# A nanobody against a cyanobacterial iron-sulfur cluster assembly protein

A tyrosine, flanked by an isoleucine and a glutamate, marks a strand of the target, an iron-sulfur cluster assembly accessory protein from Cyanophyceae. The binder is a 122-residue nanobody. All structures and outcomes here come from computation, and none from experiment.

Target sequence, possibly a single domain: MIQLTTAARQEIDRLRRRQKQPDAICRLNLQPSSCAEWAYALSLEPALGGAEDQIYEFDGIQLVVERSLLARIQGLKIDFAEDLTGGAFRFNNPLATESCRCGAAFATR

Starting binder: QVQLQESGGGLVQAGGSLRLSCAAAGRTSGIHRMGWFRQAPGKEREFVGTMKWSTGRTYYADSVKGRFIISRDNAKNTVYLQMNSLKPEDTAVYYCAALALNPDSNEATRYWGQGTQVTVSS

In silico complex, binder last:
């Protein structure tokens, strides 16, 4: 089961307001990465998602993931933390055998 | 758990108007969003517009913005699509969709109607 911390939810809300998209859904995608097999990507998009999406509800935030990706991210925890660089989403994937130092990419060899 | 039934489709001349209805039945208390998709022959189903149920806020695809209006009747769990200034390229099967929250998990379920044909002649 994917988890979204309160801090991550609040940051997604802030991004919605900054982009003037208060009802946008948040898509989690995986992209090829140079530092590991896959990189996480979060984006905002129009509501409802497509036919091949699984949709999760986290206290007013809809997280959308294409069903084909779920096997690679079972138990993924999405967090957000402020640091000296101004803040970043953090991804803790229990299935990952490697992660880049920043936590934005992983592999499951 | 949620059944959606579209109605109001038909044949209309270009420049005309048509109003579609979609009634929700079953376990409707969890409905969070309702909206419309369409599918032309040989093409993928595409987003038309959506309404967040609690606020009534609407969001539209660029291709229909300014011509199509989504509205609702809360008492009947019904959403409408008013289609104005219709063009031949609006010809499609129009599908109602609802996103419903599951009280027992954090998963949401999307339901589809059976579709209603809209044909716009030149």
């Amino acid at each position: 089961m994917i988890q979204l911390t309160t801090a991550a939810r609040q940051e997604i809300d802030r991004l919605r307001r900054r982009q003037k998209q208060p009802d946008a859904i948040c898509r989690l995608n995986l992209q090829p990465s140079s530092c590991a097999e896959w990189a996480y990507a979060l984006s905002l998009e129009p509501a409802l998602g497509g036919a091949e999406d699984q949709i999760y509800e986290f206290d007013g935030i809809q997280l959308v993931v294409e069903r084909s990706l779920l096997a690679r991210i079972q138990g993924l925890k999405i967090d957000f933390a402020e640091d000296l660089t101004g803040g970043a989403f953090r991804f803790n994937n229990p299935l990952a055998t490697e992660s880049c130092r920043c936590g934005a990419a992983f592999a499951t060899r | 758990q949620v059944q959606l039934q579209e109605s109001g489709g038909g044949l209309v001349q270009a420049g005309g108007s048509l109003r579609l209805s979609c009634a929700a039945a079953g376990r409707t208390s969890g409905i969070h969003r309702m909206g419309w998709f369409r599918q032309a022959p040989g093409k993928e189903r595409e987003f038309v517009g959506t309404m967040k149920w609690s606020t009534g806020r609407t969001y539209y695809a660029d291709s229909v913005k300014g011509r199509f209006i989504i509205s609702r009747d809360n008492a009947k769990n019904t959403v409408y699509l008013q289609m104005n200034s219709l063009k031949p390229e609006d010809t499609a099967v129009y599908y109602c969709a609802a996103l419903a929250l599951n009280p027992d998990s954090n998963e949401a379920t999307r339901y589809w109607g059976q579709g209603t044909q809209v044909t716009v002649s030149s």

Residues are numbered sequentially along each chain, without an antibody numbering scheme. Each candidate carries mutations in the binder and is compared with the parent, the best design so far. The first parent is the starting binder, which cannot be placed confidently on the target.

## CDR1 and other binder positions

Could H32Y/K52H give the binder a tighter hold on the target?

Prediction: No, a looser hold is expected. These mutations put a larger ring in CDR1 and replace a flexible, charged lysine in CDR2. Neither parent nor candidate has a reliable binding mode, so contacts cannot explain the decline.

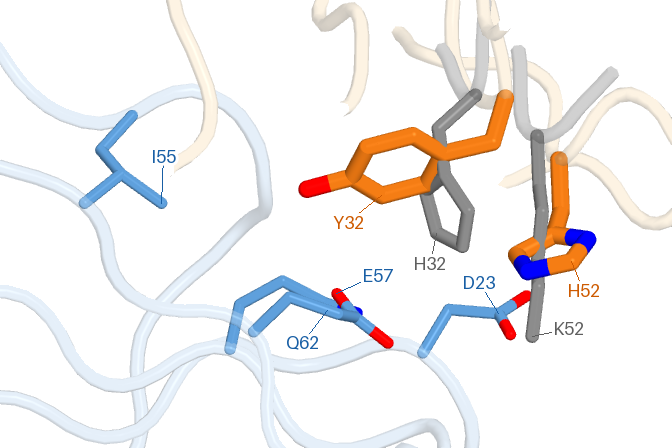
H32Y/K52H near target Asp23, Ile55, Glu57 and Gln62, with old side chains gray, new ones orange and target residues blue. Only one of the repeated predictions is pictured each time, with dashes for its possible hydrogen bonds; some don't hold up in repeat predictions, and the text doesn't count them.

Is H32N worth making?

Prediction: Probably, yes. A gain in binding is predicted. The binder now settles on the target, with its Asn32 just brushing target Gln62. A small, neutral amide may suit this polar spot better than a ring, though so faint a contact explains little. This candidate becomes the parent.

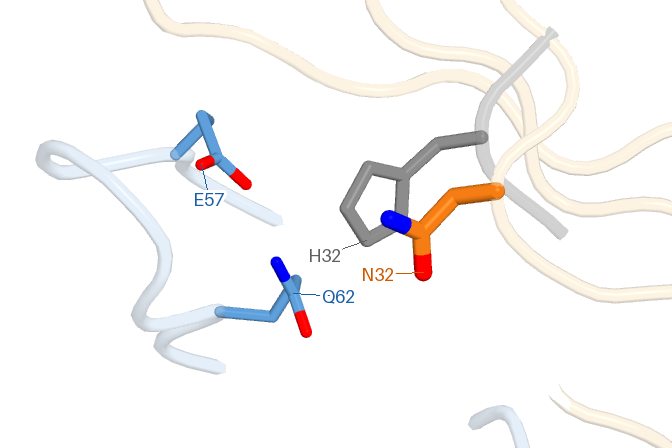
H32N beside target Glu57 and Gln62.

Does the N32H/A97M variant gain or lose affinity?

Prediction: It loses affinity in the model. In the parent, binder Asn32 grazes target Gln62, and binder Ala97 in CDR3 grazes target Leu48. With histidine restored and a bulkier methionine added, the binder's position is again uncertain. Histidine gave the same uncertainty at the start, so methionine need not be the cause.

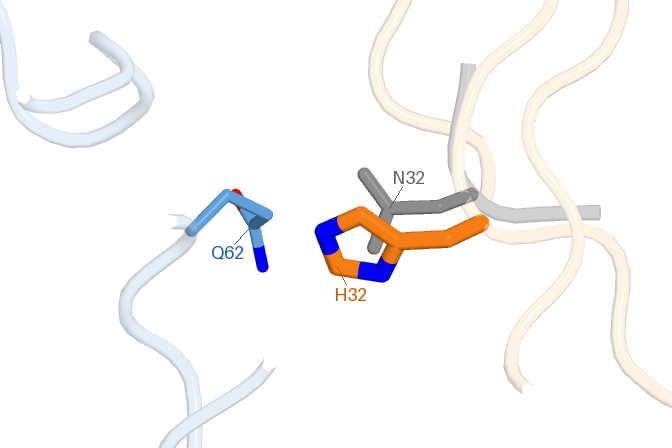
N32H beside target Gln62.

## The target strand and the Asp23 loop

How does binding shift, if at all, with A108M?

Prediction: Modelled binding shifts sharply upward. Binder Ala108 in CDR3 rests against target Ile55 and shares a backbone-to-backbone hydrogen bond with it. Methionine keeps both contacts and also reaches target Tyr56, Glu57 and Gln62. Elsewhere, binder Tyr59 and Asn106 gain hydrogen bonds to the backbones of target Asp23 and Glu57, respectively.

A long, flexible, nonpolar side chain probably covers strand surface that alanine leaves bare, steadying the wider interface. A108M joins H32N in the parent.

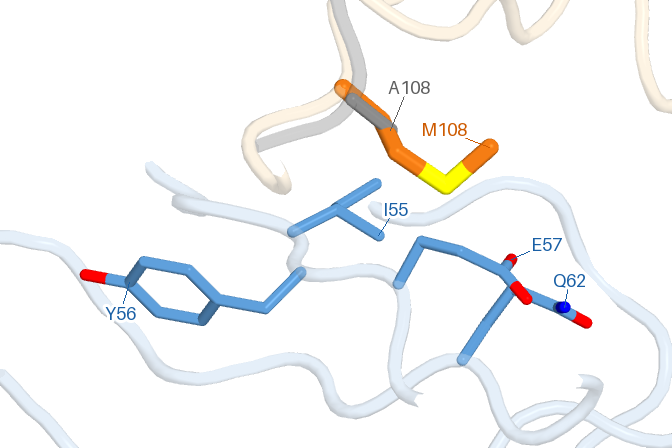
A108M against target Ile55, Tyr56, Glu57 and Gln62.

If the binder carried M108K, would its binding get stronger?

Prediction: No, it is expected to weaken greatly. Binder Met108 spans four target residues, whereas the lysine variant has no dependable placement at all. Lysine has similar reach and might seem a good partner for target Glu57, but burying its charge is costly. The position appears to need nonpolar character as well as length, and methionine stays.

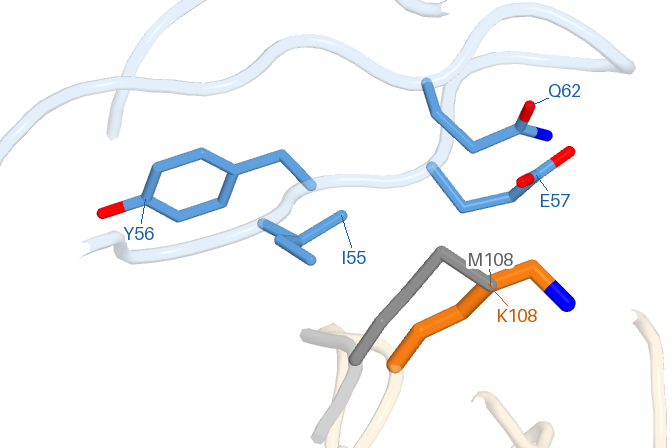
M108K with target Ile55, Tyr56, Glu57 and Gln62.

Could K52F tighten the binder's grip?

Prediction: No, the modelled grip loosens. Binder Lys52 in CDR2 forms a salt bridge with target Asp23. Phenylalanine still touches that aspartate but cannot pair with its charge. Binder Tyr59 also loses its packing and hydrogen bond there, while binder Thr50 picks up target Leu48. A plausible reading is that a nonpolar ring is a poor neighbour for a carboxylate.

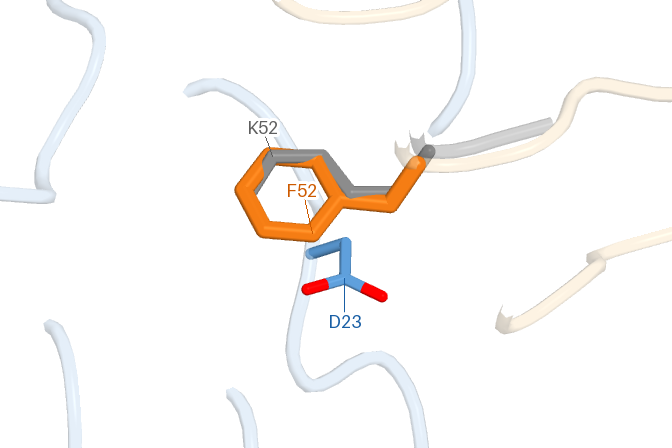
K52F beside target Asp23.

Would R33K be worthwhile?

Prediction: Not for binding; little change is expected. Binder Arg33 in CDR1 hydrogen-bonds to target Gln62 and the Asp23 backbone, and leans on target Leu48. Lysine, also long and positive, does all three and adds packing on Asp23. Binder Thr50 again meets Leu48.

Binder Lys52 loses its salt bridge and binder Tyr59 its Asp23 contacts, so those links seem replaceable here. The parent keeps arginine.

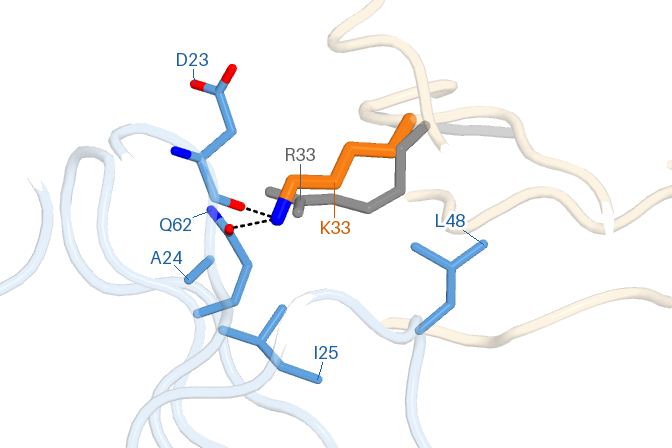
R33K among target Asp23, Ala24, Ile25, Leu48 and Gln62.

Does L99V/L101M raise or lower affinity?

Prediction: It lowers computed affinity steeply. In CDR3, valine at binder position 99 still contacts target Ile55, and methionine at 101 still contacts target Glu57, as the leucines do. Binder Tyr59 loses its hydrogen bond to the target Asp23 backbone, while binder Thr50 and Arg110 gain contacts with target Leu48. These modest changes do not account for so large a drop, and neither mutation can be singled out.

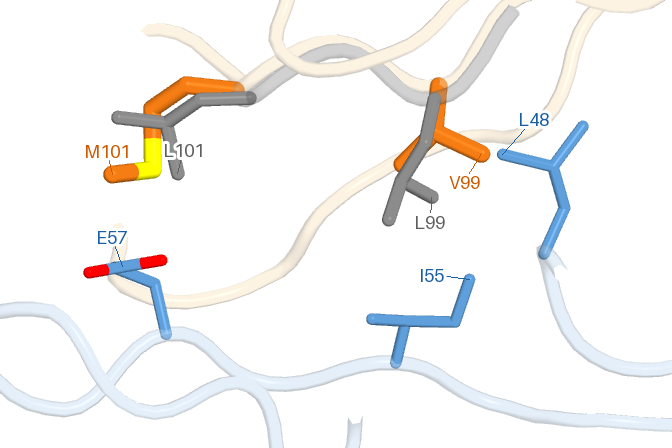
L99V/L101M near target Leu48, Ile55 and Glu57.

Which way, if any, does binding move with L99T?

Prediction: Downward, by the calculation. Binder Leu99 lies against target Ile55, while the shorter, more polar threonine touches target Leu48 instead. Binder Met108 also loses contact with target Tyr56. Leucine's reach and nonpolar shape probably help seat CDR3 on the strand, and it stays in the parent.

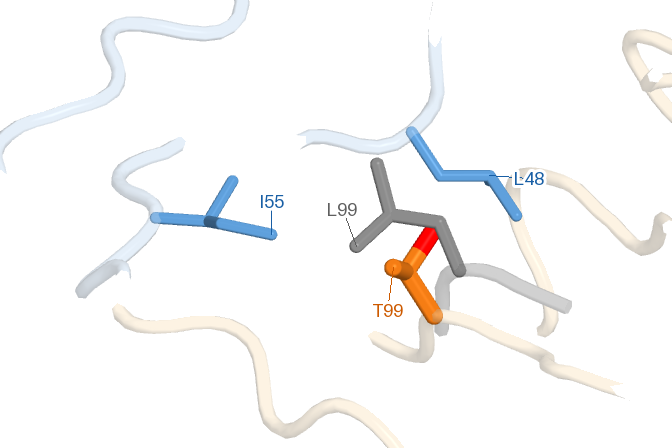
L99T with target Leu48 and Ile55.

## CDR1 and CDR2 against the target

Would the binder bind more strongly with N32A?

Prediction: No, it is predicted to bind more weakly. Binder Asn32 lightly touches target Glu57 and Gln62, and alanine makes no lasting contact. Smallness alone therefore seems insufficient: the amide may contribute something beside these polar residues.

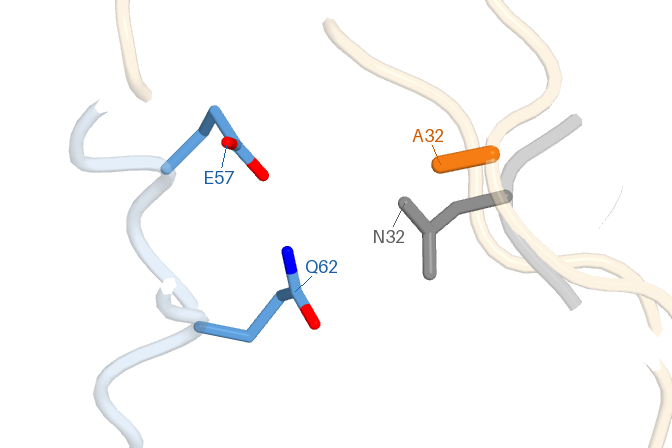
N32A near target Glu57 and Gln62.

Could N32L/Y59W give a firmer hold?

Prediction: No, a much looser one is expected. Leucine at binder position 32 grazes target Glu57 but no longer Gln62. In CDR2, binder Tyr59 packs against target Pro22 and Asp23 and hydrogen-bonds to the Asp23 backbone. Tryptophan keeps the Asp23 packing and reaches target Pro46, but gives up Pro22 and the hydrogen bond.

Binder Leu99 and Arg110 gain contacts with target Leu48. The lost amide, the larger ring or both could be responsible for the fall.

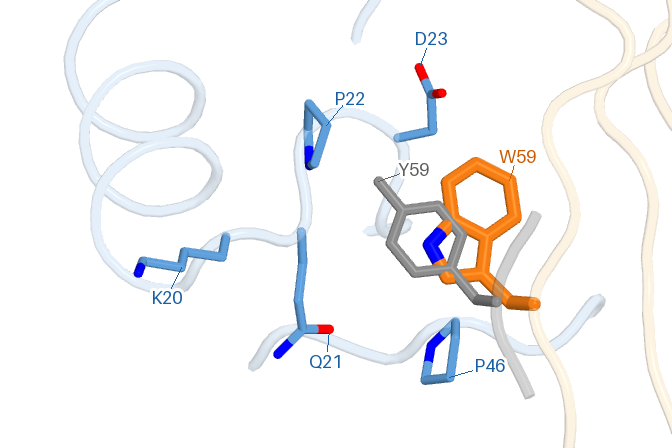
Y59W near target Lys20, Gln21, Pro22, Asp23 and Pro46.

Is K52N/Y59M worth trying?

Prediction: Probably, yes. Binding is predicted to improve. Binder Asn52 replaces lysine's salt bridge to target Asp23 with a hydrogen bond and still packs there. Binder Met59 gives up tyrosine's hydrogen bond and its contact with target Pro22, but spreads over target Gln21, Asp23, Ala24 and Pro46. Binder Arg110 gains a hydrogen bond to the target Leu48 backbone.

The aspartate thus keeps a polar partner, while flexible methionine may fit between the two target loops better than a rigid ring. The credit belongs to the pair, and both mutations enter the parent.

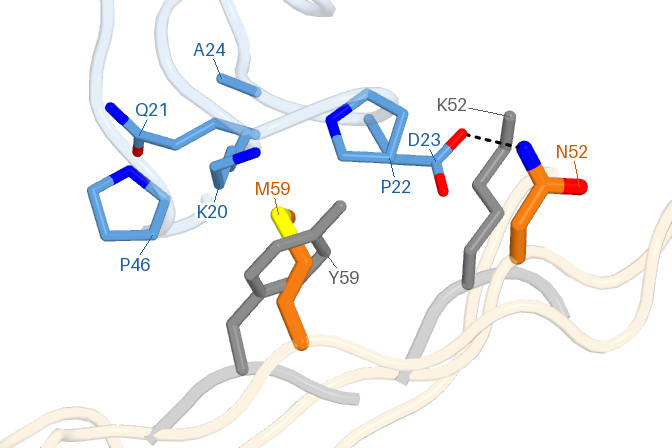
K52N/Y59M near target Gln21, Pro22, Asp23, Ala24 and Pro46.

## CDR3, the strand and the Leu48 loop

Does the N32Y/E107Y variant gain or lose affinity?

Prediction: It loses a great deal of modelled affinity. In the parent, binder Asn32 brushes target Glu57 and Gln62, and binder Glu107 in CDR3 lies against target Gln54 and Tyr56. With both tyrosines, the complex can no longer be modelled with confidence. Added bulk may crowd the strand, but the two mutations cannot be separated.

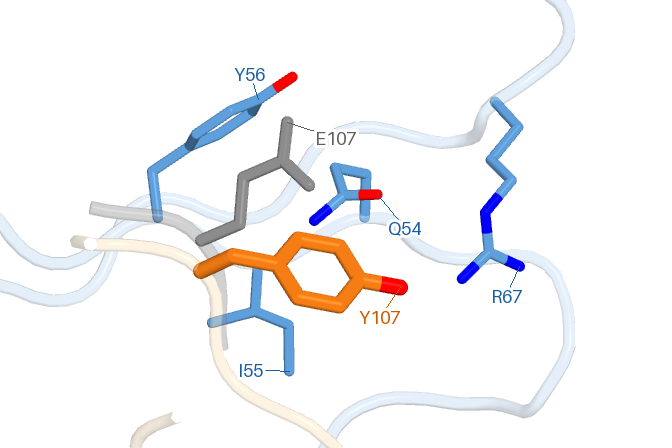
E107Y near target Gln54, Ile55, Tyr56 and Arg67.

How, if at all, does R110T shift binding?

Prediction: Computed binding shifts downward. Binder Arg110 in CDR3 hydrogen-bonds to the backbones of target Leu48, Gly49 and Gly50, and packs on Leu48 and Gly50. Glycines leave the backbone accessible to a long side chain with several hydrogen-bond donors. Threonine keeps only the bond to Leu48 and none of the packing, so it probably covers too little of this loop.

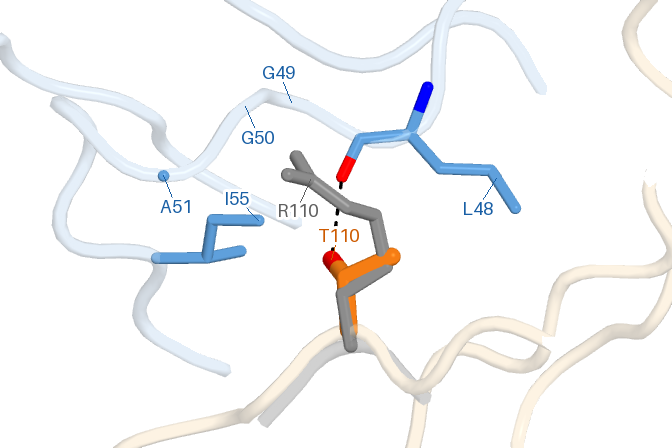
R110T beside target Leu48, Gly49, Gly50, Ala51 and Ile55.

If the binder carried M59F/M108S, would binding strengthen?

Prediction: No, a large weakening is predicted. Phenylalanine at binder position 59 keeps target Gln21 and Pro46 but loses Asp23 and Ala24. Serine at 108 keeps the backbone bond to target Ile55 and packing on Ile55 and Glu57, and adds a hydrogen bond to Glu57, but loses Tyr56 and Gln62.

Binder Asn32 and Glu107 gain hydrogen bonds to target Glu57 and Gln54, respectively. Binder Asn106 loses its packing on target Tyr56 and a bond to the Glu57 backbone, and binder Arg110 loses its bond to the target Leu48 backbone. The new polar contacts apparently cannot make up for these losses, though the share of each mutation is unknown.

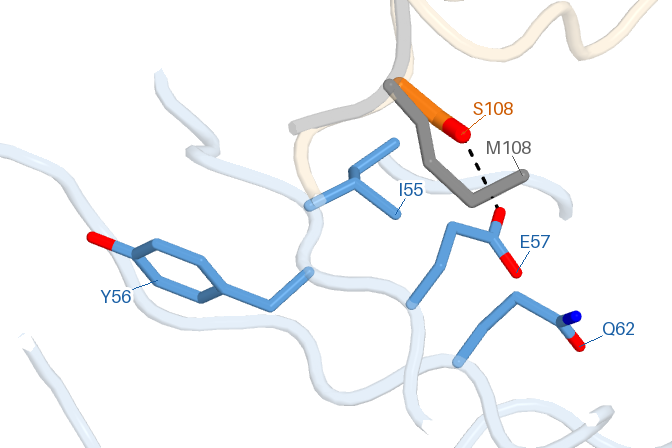
M108S against target Ile55, Tyr56, Glu57 and Gln62.

Could R110I make the hold tighter?

Prediction: No, the hold is expected to stay similar. Isoleucine gives up all of binder Arg110's hydrogen bonds to the loop, but packs against target Leu48, Gly49 and Ile55. Set beside threonine, this suggests that nonpolar packing can stand in for those bonds. Arginine remains in the parent.

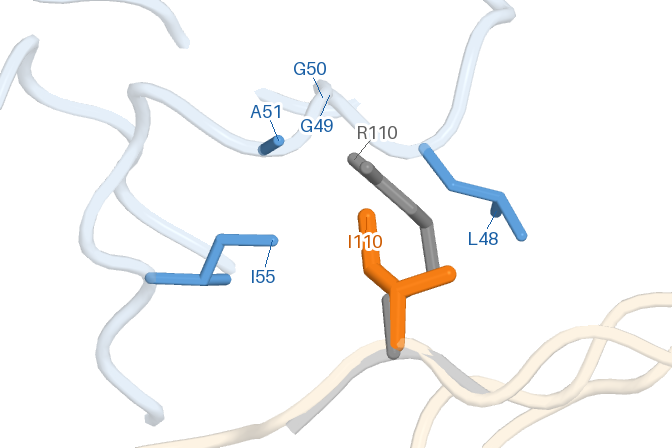
R110I beside target Leu48, Gly49, Gly50, Ala51 and Ile55.

Is D104G worth making?

Prediction: Not for binding; no real change is predicted. Neither the aspartate nor the glycine at binder position 104 in CDR3 has a persistent target contact, which probably explains why removing the charge matters so little. The parent is kept.

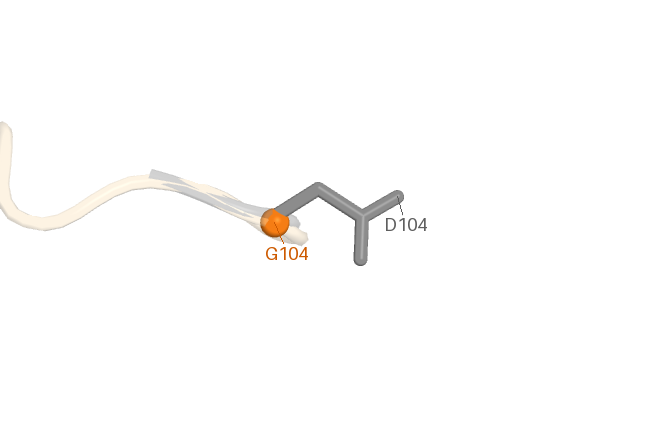
D104G, with no target residue close enough to be drawn.

## What this target wants from a binder

The best design carries H32N/K52N/Y59M/A108M. It has a confidently modelled interface and is predicted to bind far better than the starting binder.

Final binder: QVQLQESGGGLVQAGGSLRLSCAAAGRTSGINRMGWFRQAPGKEREFVGTMNWSTGRTMYADSVKGRFIISRDNAKNTVYLQMNSLKPEDTAVYYCAALALNPDSNEMTRYWGQGTQVTVSS

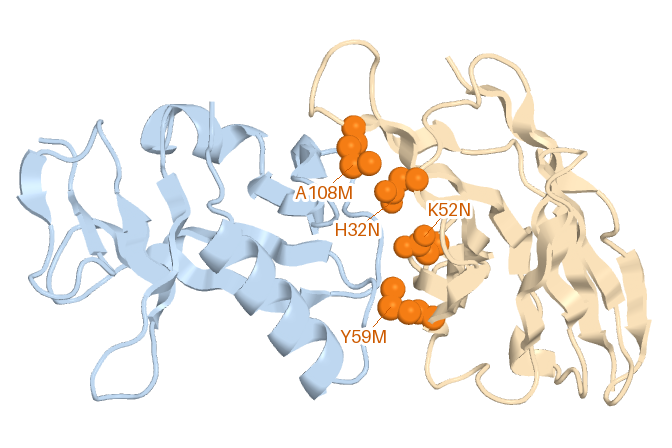
The whole final complex, with the target pale blue, the binder pale orange and side chains that differ from the start as orange spheres.

Along the target strand from Gln54 to Glu57, the predictions favor backbone pairing through binder Asn106 and Met108, supported by packing from binder Leu99, Leu101 and Glu107. The clearest preference is for a long, nonpolar side chain at binder position 108. Leucine is favored at 99, and a small amide at 32.

Around target Asp23, they favor a polar partner at binder position 52 together with flexible methionine at 59. Binder Arg57 adds a salt bridge to the aspartate. Binder position 33 accepts arginine or lysine, although its arginine lies near the like charge of target Arg16.

On the target loop from Pro46 to Gly50, binder framework residues Phe37 and Phe47 supply packing. Binder position 110 works with arginine's hydrogen bonds and packing or with isoleucine's packing alone.

In the binder, the predictions argue against lysine or alanine at 108, threonine at 99 or 110, phenylalanine at 52, and histidine or alanine at 32. Larger rings at 32, 59 and 107 also call for caution, though they appear only alongside other mutations.